# A nanobody against a Brix domain-containing protein, step by step

The target is a Brix domain-containing protein from the TACK group.

Target sequence: MTILITTSRRTNQRTRRLAKELSWVIPFSIKINRGHMSLDDLRRLMYVKGFSKLIIITSRRGNPCTINFLYPSLKKFEYFLTLEIVGLKLQVDSKTHTILNEIQLRYIGGDKRIFEKLKTFIGEYLYDPLRKNGIKGYLSIREGEGHTILQFEDMDGEPIYPLLKVVLMRNELWC

Starting nanobody, the first running best: QVQLVESGGGLVQPGRSLRLSCAASGYSISGFHMAWYRQAPGKQRELVASINVEGKAEYADSVKGRFTISRDNGKNTVYLQMNSLKPEDTAVYYCNVIGAPYWGQGTQVTVSS

Folding the sequences together gives this model.
Amino acid sequence: MTILITTSRRTNQRTRRLAKELSWVIPFSIKINRGHMSLDDLRRLMYVKGFSKLIIITSRRGNPCTINFLYPSLKKFEYFLTLEIVGLKLQVDSKTHTILNEIQLRYIGGDKRIFEKLKTFIGEYLYDPLRKNGIKGYLSIREGEGHTILQFEDMDGEPIYPLLKVVLMRNELWC
Amino acid sequence: QVQLVESGGGLVQPGRSLRLSCAASGYSISGFHMAWYRQAPGKQRELVASINVEGKAEYADSVKGRFTISRDNGKNTVYLQMNSLKPEDTAVYYCNVIGAPYWGQGTQVTVSS
């Protein structure tokens, strides 16, 4: 079962890059270009291609704004988790290129509700043996100053990007 | 590696009940929206009931009030309780993750006098 990652229809290079880098570090995920597809077009595509979960990254004023975790339902998507992005560092910003084929979710600190929803949506442990060039790592949930940090790491605890600083956002979308 | 095995079908008289089970292996259902579908001969497969990760259910109008979907994440199993069965409920019943492209063999339900 595969997670589809894409953007809002109105997007930008940095938002598309975040979607791409997330697809490198989340096993069993694939990034596609949104193009002109409606949400209903996406839902149909997901049924045809066999995707059970959707991540949409929105943008505002040229920057990533929210990351949304959705399930397809009978007639529409159910929004399961929406996070406002209040800080971001990409692999391109650090001139790195890393793929993970195996991750363990870890709660170190920060908003426990975010961790529990990510554990449900992504899973606590993922291993995709078909990603031959990937390495093993963690997704660590950490406390920040007024936000929660989503931090990928290698087995030595060294940072792997993207790094996201997020706050929980419910039922209210600016982007 | 991923399998869904449906069971509990049979031949029953109208007005009777059946309970279907769907045992999943190779993954945990706890992170997925699950559904029951049915397909009668010569017809398209249709969704009859779904249950989200938080246990909230939705039903097709044709089965609302008669069918109940439930999940037991500890047993990695989804159920469909079918009450007040009608001949129109005759079909092969399948369970699946919503959005998955693969299907099990299903379980036959036949409602006939």

Every structure and every effect on binding described here is computed from models, and none has been tested in the laboratory.

1. Step 1 makes three replacements: Y27M and H33N in CDR1, and Y102H in CDR3. In terms of predicted binding, the trio is an improvement over the running best, and all three are carried forward. In the starting design, the binder's His33 lies against the target's Tyr71 and Glu78. Asn33 stays against Tyr71 and hydrogen-bonds to Glu78, a natural partner for a polar amide, which may help. The other two contacts shrink: Met27 touches the target's Met1 only lightly where Tyr27 packed against it, and His102 loses the hold Tyr102 had on Met1. Since the three arrive together, none can claim the gain.

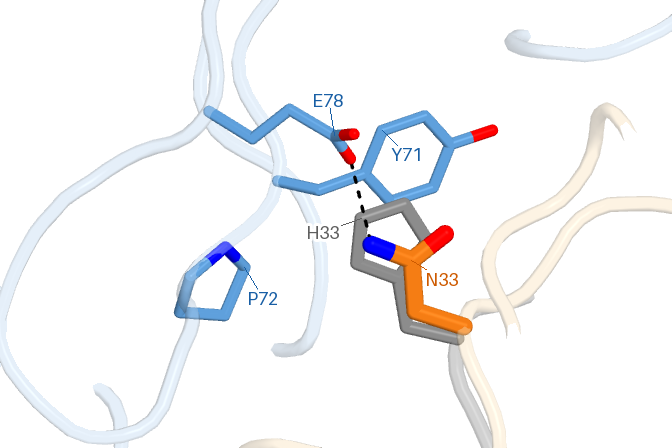
The binder's H33N replacement beside Tyr71, Pro72 and Glu78 of the target, with the old side chain in gray, the new one in orange and the target's residues in blue. These views use one predicted model apiece and draw its polar contacts as dashes; the description keeps to bonds found in a majority of the models.

2. Step 2 combines G31S and F32L in CDR1 with N52I in CDR2. Carrying them, the binder is predicted to bind far worse than the running best, so none is kept. Before the change, Gly31 hydrogen-bonds through its backbone to the target's Lys53 and Tyr71, Phe32 rests on Met1, Ser52 and Lys53, and Asn52 hydrogen-bonds to Glu78. Afterwards the model gives no trustworthy placement for any of the three. One likely problem is that isoleucine's side chain cannot hydrogen-bond to Glu78, but the combination hides each share of the loss.

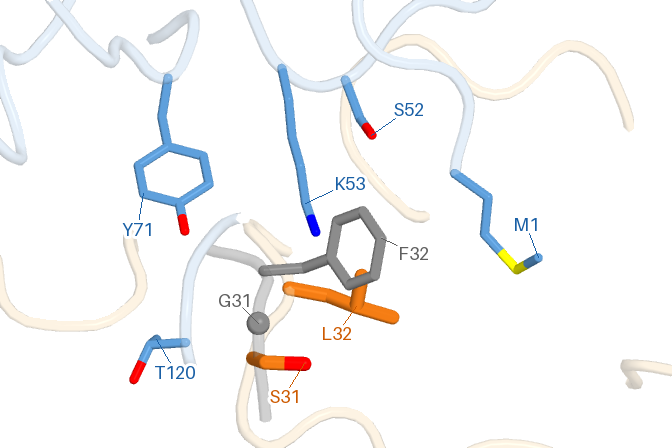
G31S and F32L on the binder, near the target's Met1, Ser52, Lys53, Tyr71 and Thr120.

3. Step 3 pairs G31N in CDR1 with I98V in CDR3. Relative to the running best, the pair makes the nanobody a much poorer predicted binder of the target, and it is dropped. The contacts do not explain this. Asn31 keeps the backbone hydrogen bonds to Lys53 and Tyr71, and its side chain adds one to the backbone of Thr120. Val98 sits against the target's Pro72, where Ile98 sat against Ser73. Valine is slightly smaller than isoleucine, which may cost some nonpolar contact, but the two replacements are not separated.

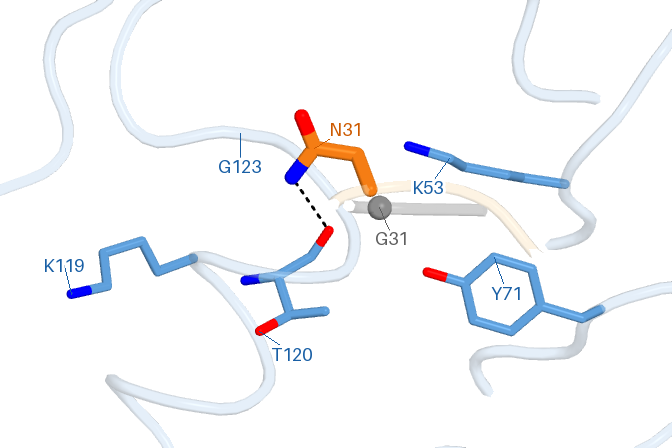
G31N on the binder, with Lys53, Tyr71, Lys119, Thr120 and Gly123 of the target.

4. Step 4 is a single replacement in CDR1, M27Y, which restores the starting residue. In terms of predicted binding, it is neither a gain nor a loss relative to the running best, so Met27 stays. Tyr27 packs on the target's Met1 more fully than Met27 does, yet nothing is gained. Both side chains are large and mostly nonpolar, so either probably serves beside a methionine. It also suggests that the gain in step 1 did not depend on Y27M.

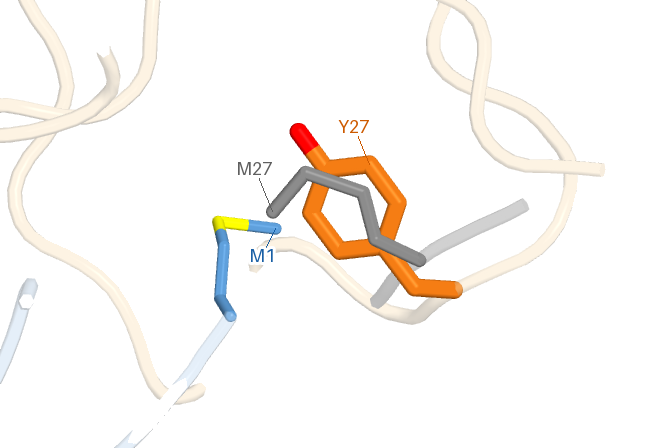
M27Y on the binder, facing the target's Met1.

5. Step 5 tests N52Y alone, in CDR2. Carrying it, the binder is predicted to bind far worse than the running best, and Asn52 is retained. Asn52 hydrogen-bonds to the target's Glu78, while the model finds no reliable position for Tyr52. Tyrosine can also form hydrogen bonds, so polarity alone does not seem to be enough here. Its much larger ring may simply be too big for the site.

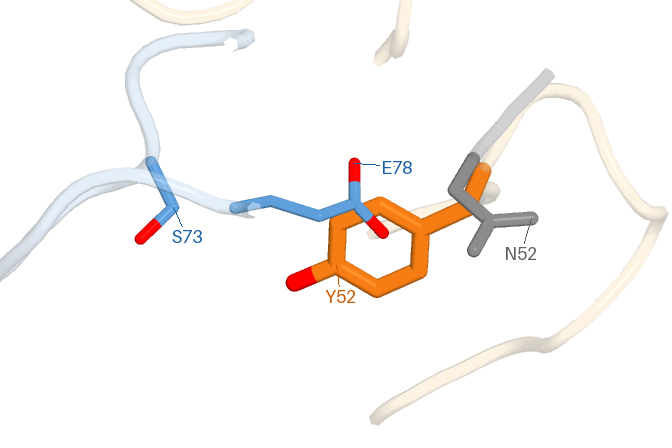
N52Y, laid onto the earlier design's pose, beside Ser73 and Glu78 of the target.

6. Step 6 joins S30K in CDR1 to P101L in CDR3. Relative to the running best, the pair makes the nanobody a better predicted binder of the target, and both replacements are carried forward. Residue 30 grazes the target's Thr120 before and after. At position 101, proline packs on Gly50, whereas leucine covers both Gly50 and Lys49, perhaps because its longer nonpolar side chain reaches further. Nearby, Ile98 exchanges Ser73 for Tyr47, and Gly99 gains a backbone-to-backbone hydrogen bond with Phe51. The contacts point towards P101L, but the two were not tried apart.

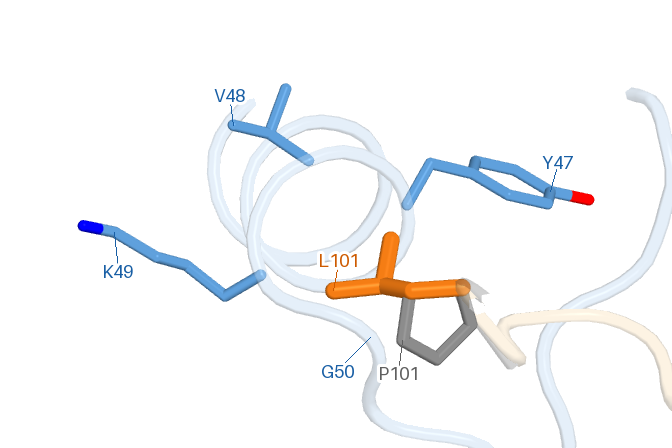
P101L near Tyr47, Val48, Lys49 and Gly50 of the target, with the old binder laid onto the new pose.

7. Step 7 changes one CDR3 residue, I98N. In terms of predicted binding, it is a large step backward from the running best, so Ile98 remains. Ile98 packs on the target's Tyr47 and Pro72. Asn98 instead hydrogen-bonds to Tyr47 and to the backbone of Pro72, while the bond between Gly99 and Phe51 disappears. The new polar contacts apparently do not repay the lost nonpolar packing.

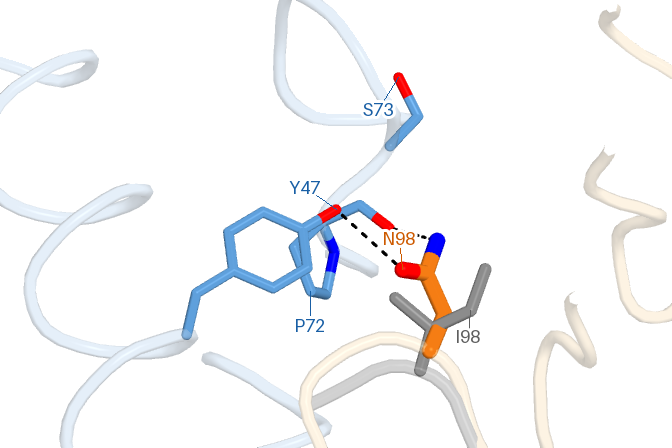
I98N on the binder, with the target's Tyr47, Pro72 and Ser73.

8. Step 8 brings together G31L in CDR1, E54Y in CDR2 and G99L in CDR3. Carrying all three, the binder is predicted to bind far worse than the running best, and none is kept. Leu31 preserves the backbone bonds to Lys53 and Tyr71 and adds packing on Thr120 and Gly123. Leu99 gives up the backbone bond to Phe51 but covers Arg43, Met46, Tyr47 and Pro72. Tyr54 packs on Phe80 and hydrogen-bonds to Lys117, where Glu54 had formed a salt bridge. Losing that charge pairing may hurt, though the combination leaves the cause open.

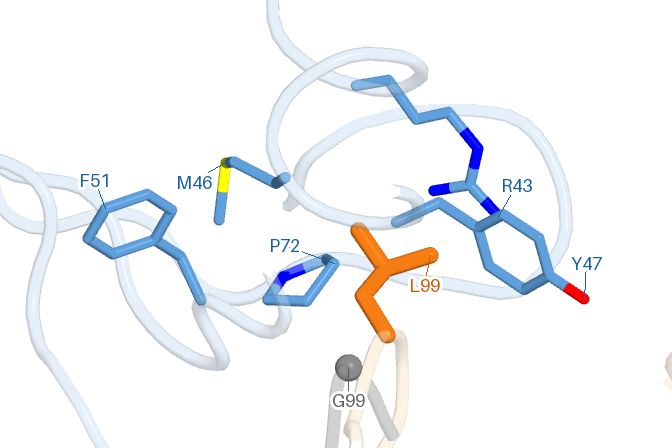
G99L on the binder, amid Arg43, Met46, Tyr47, Phe51 and Pro72 of the target.

9. Step 9 returns to CDR2 with N52Q. Relative to the running best, it makes the nanobody a much poorer predicted binder of the target, so Asn52 stays. In the current design Asn52 packs on the target's Glu78, and the model cannot place Gln52 with confidence. Glutamine carries the same amide group on a longer side chain, so the extra length is the likely trouble.

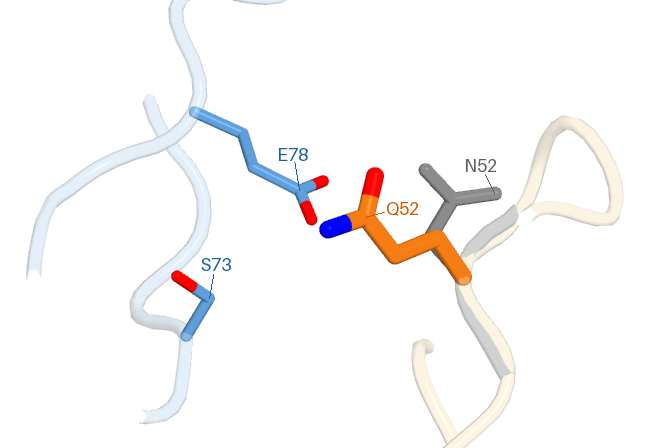
N52Q, laid onto the earlier design's pose, next to the target's Ser73 and Glu78.

10. Step 10 combines G31N and N33G in CDR1 with I98V in CDR3. In terms of predicted binding, the set is a large step backward from the running best, and it is set aside. Asn33 had packed on the target's Tyr71 and hydrogen-bonded to Glu78. Glycine has no side chain to do either, a plausible part of the loss. The model is unsure where all three new residues sit, so their effects cannot be told apart.

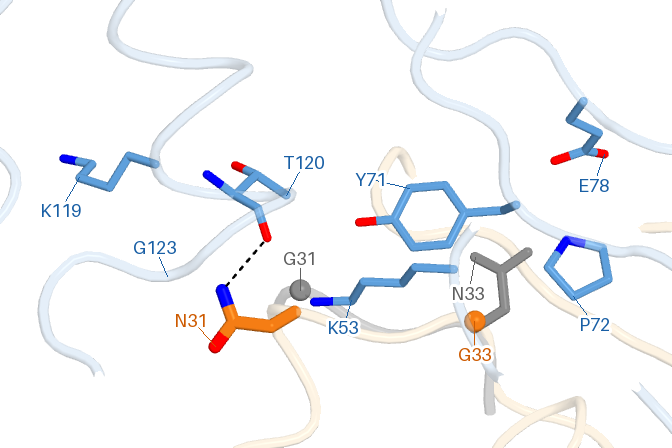
G31N and N33G on the binder, around Lys53, Tyr71, Pro72, Glu78, Lys119, Thr120 and Gly123 of the target.

11. Step 11 places two leucines in CDR3, I98L and A100L. Carrying them, the binder is predicted to bind far worse than the running best, and neither is kept. Leu98 holds on to the target's Tyr47 but trades Pro72 for Ser73. Leu100 packs on Met1 and Gly50, where Ala100 only brushed Met1. Meanwhile Gly99 loses its backbone bond to Phe51 and Val2 loses Met1. Added bulk may have disturbed the loop, but which leucine matters more is unknown.

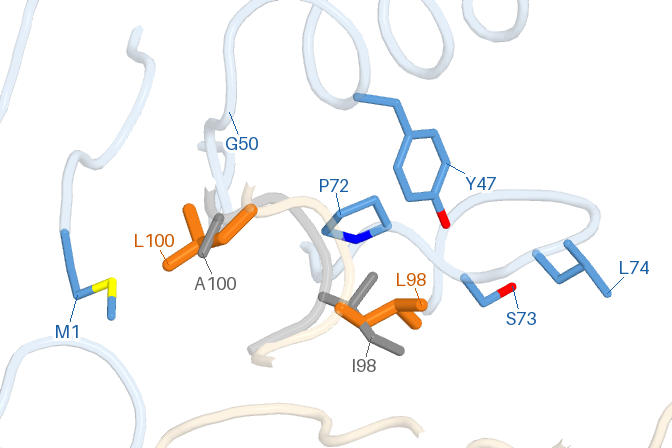
I98L and A100L on the binder, with Met1, Tyr47, Gly50, Pro72, Ser73 and Leu74 of the target.

12. Step 12 makes two replacements in CDR2, N52Y and E58I. Relative to the running best, they make the nanobody a much poorer predicted binder of the target, so both are dropped. Asn52 packs on the target's Glu78, and Glu58 lightly touches Leu74. Neither new side chain is placed with confidence. The bulk of Tyr52 is again a likely handicap, while the effect of E58I cannot be isolated.

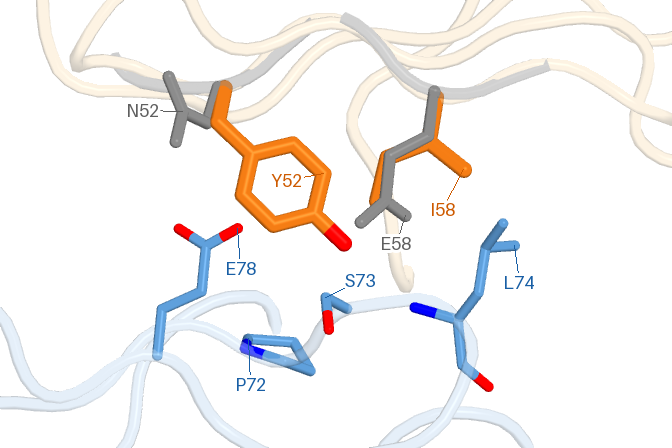
N52Y and E58I, laid onto the earlier design's pose, near the target's Pro72, Ser73, Leu74 and Glu78.

13. Step 13 joins M27F in CDR1 to I98V and G99K in CDR3. In terms of predicted binding, the trio is a large step backward from the running best, and it is not carried forward. Met27 had packed on the target's Met1, Ile98 on Tyr47 and Pro72, and Gly99 had bonded to Phe51 through its backbone. The model places none of the newcomers reliably. Lys99 could bring positive charge towards the target's Arg43, an unfavorable pairing, but no single replacement can be blamed.

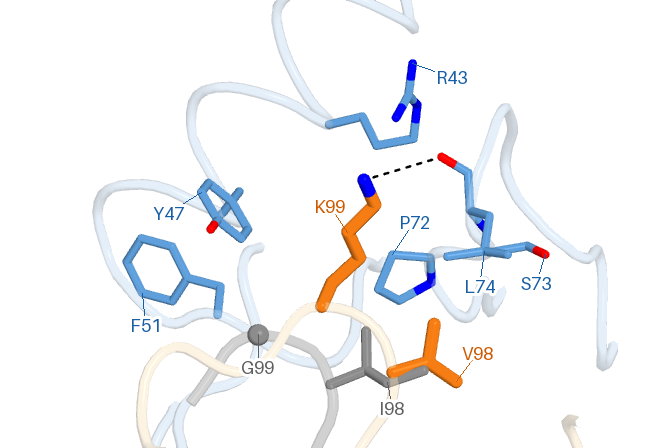
I98V and G99K on the binder, facing Arg43, Tyr47, Phe51, Pro72, Ser73 and Leu74 of the target.

14. Step 14 tests G99F alone, in CDR3. Carrying it, the binder is predicted to bind better than the running best, and Phe99 is carried forward. Gly99 offered only its backbone bond to the target's Phe51. Phe99 gives that up and packs on Arg43, Met46, Tyr47 and Pro72, a broad surface that an aromatic ring probably suits. Around it, Asn33 hydrogen-bonds to the backbone of Pro72, Glu58 to Ser73, and Ile98 through its backbone to Ser52. Some packing on Met1 is lost.

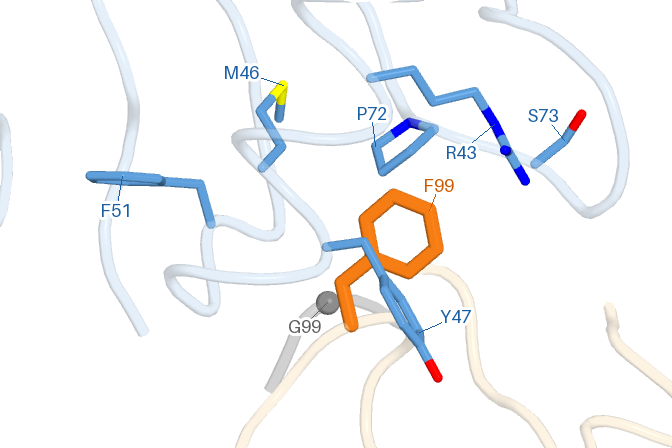
G99F on the binder, among the target's Arg43, Met46, Tyr47, Phe51, Pro72 and Ser73.

15. Step 15 pairs V97I with F99D, both in CDR3. Relative to the running best, they make the nanobody a much poorer predicted binder of the target, and Val97 and Phe99 stay. Ile97 still packs on the target's Met1, as Val97 did. Asp99 forms a salt bridge with Arg43 but no longer covers Met46, Tyr47 or Pro72, and Glu58 loses its hydrogen bonds to Ser73 and the backbone of Leu74. One salt bridge probably does not replace that wide nonpolar contact, although V97I may contribute.

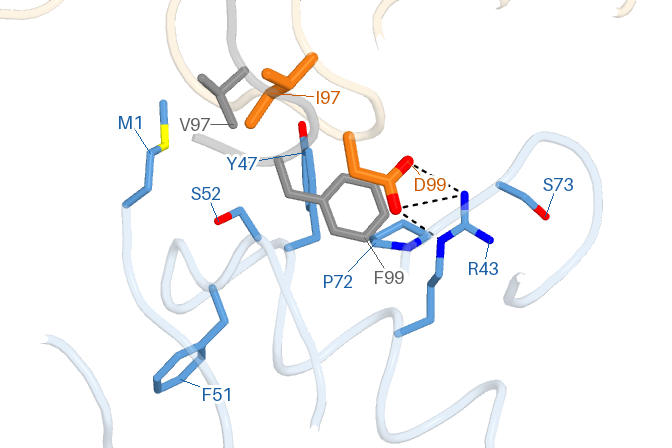
V97I and F99D on the binder, with Met1, Arg43, Tyr47, Phe51, Ser52, Pro72 and Ser73 of the target.

The overall best is the design from step 14, predicted to bind far better than the starting nanobody. It carries Y27M, S30K, H33N, G99F, P101L and Y102H.

Final sequence: QVQLVESGGGLVQPGRSLRLSCAASGMSIKGFNMAWYRQAPGKQRELVASINVEGKAEYADSVKGRFTISRDNGKNTVYLQMNSLKPEDTAVYYCNVIFALHWGQGTQVTVSS

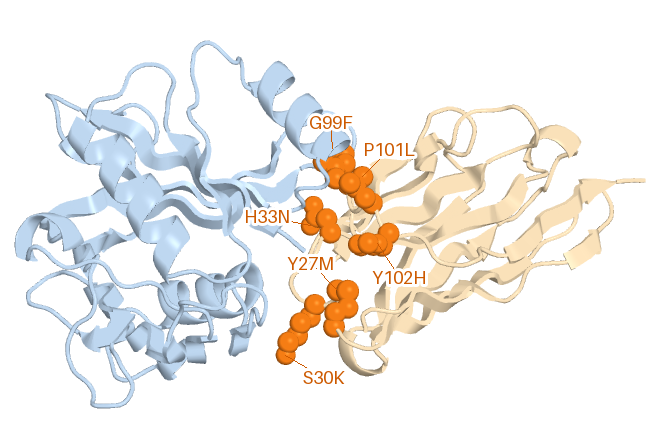
The whole final complex, with the target in pale blue, the binder in pale orange and the side chains that differ from the start as orange spheres.

## What this target wants from a binder

The predictions favor a CDR3 tip that is nonpolar and well fitted. Position 99 has the clearest gain: phenylalanine spreads over the target's Arg43, Met46, Tyr47 and Pro72. Aspartate there fared badly alongside V97I, and leucine and lysine failed only in combinations, so they are less clearly ruled out. Position 98 favors isoleucine. Asparagine alone is much worse, while valine and leucine appear only in losing sets. Leucine at 101 looks useful over Lys49 and Gly50, though it arrived with S30K.

CDR2 calls for a compact polar residue at 52. Asparagine suits the space beside Glu78, and both glutamine and tyrosine fail there on their own. Glu54 is worth keeping for its salt bridge with Lys117, although its loss was tested only among other changes.

In CDR1, asparagine at 33 can reach Tyr71 and Glu78. Glycine at 31 bonds to Lys53 and Tyr71 through its backbone, and every set that replaced it lost, though never on its own. Position 27 is tolerant, with methionine and tyrosine predicted equal beside Met1.

What to avoid, then, is extra bulk at 52, a polar side chain at 98 and, more tentatively, trading the broad packing at 99 for a single charged contact.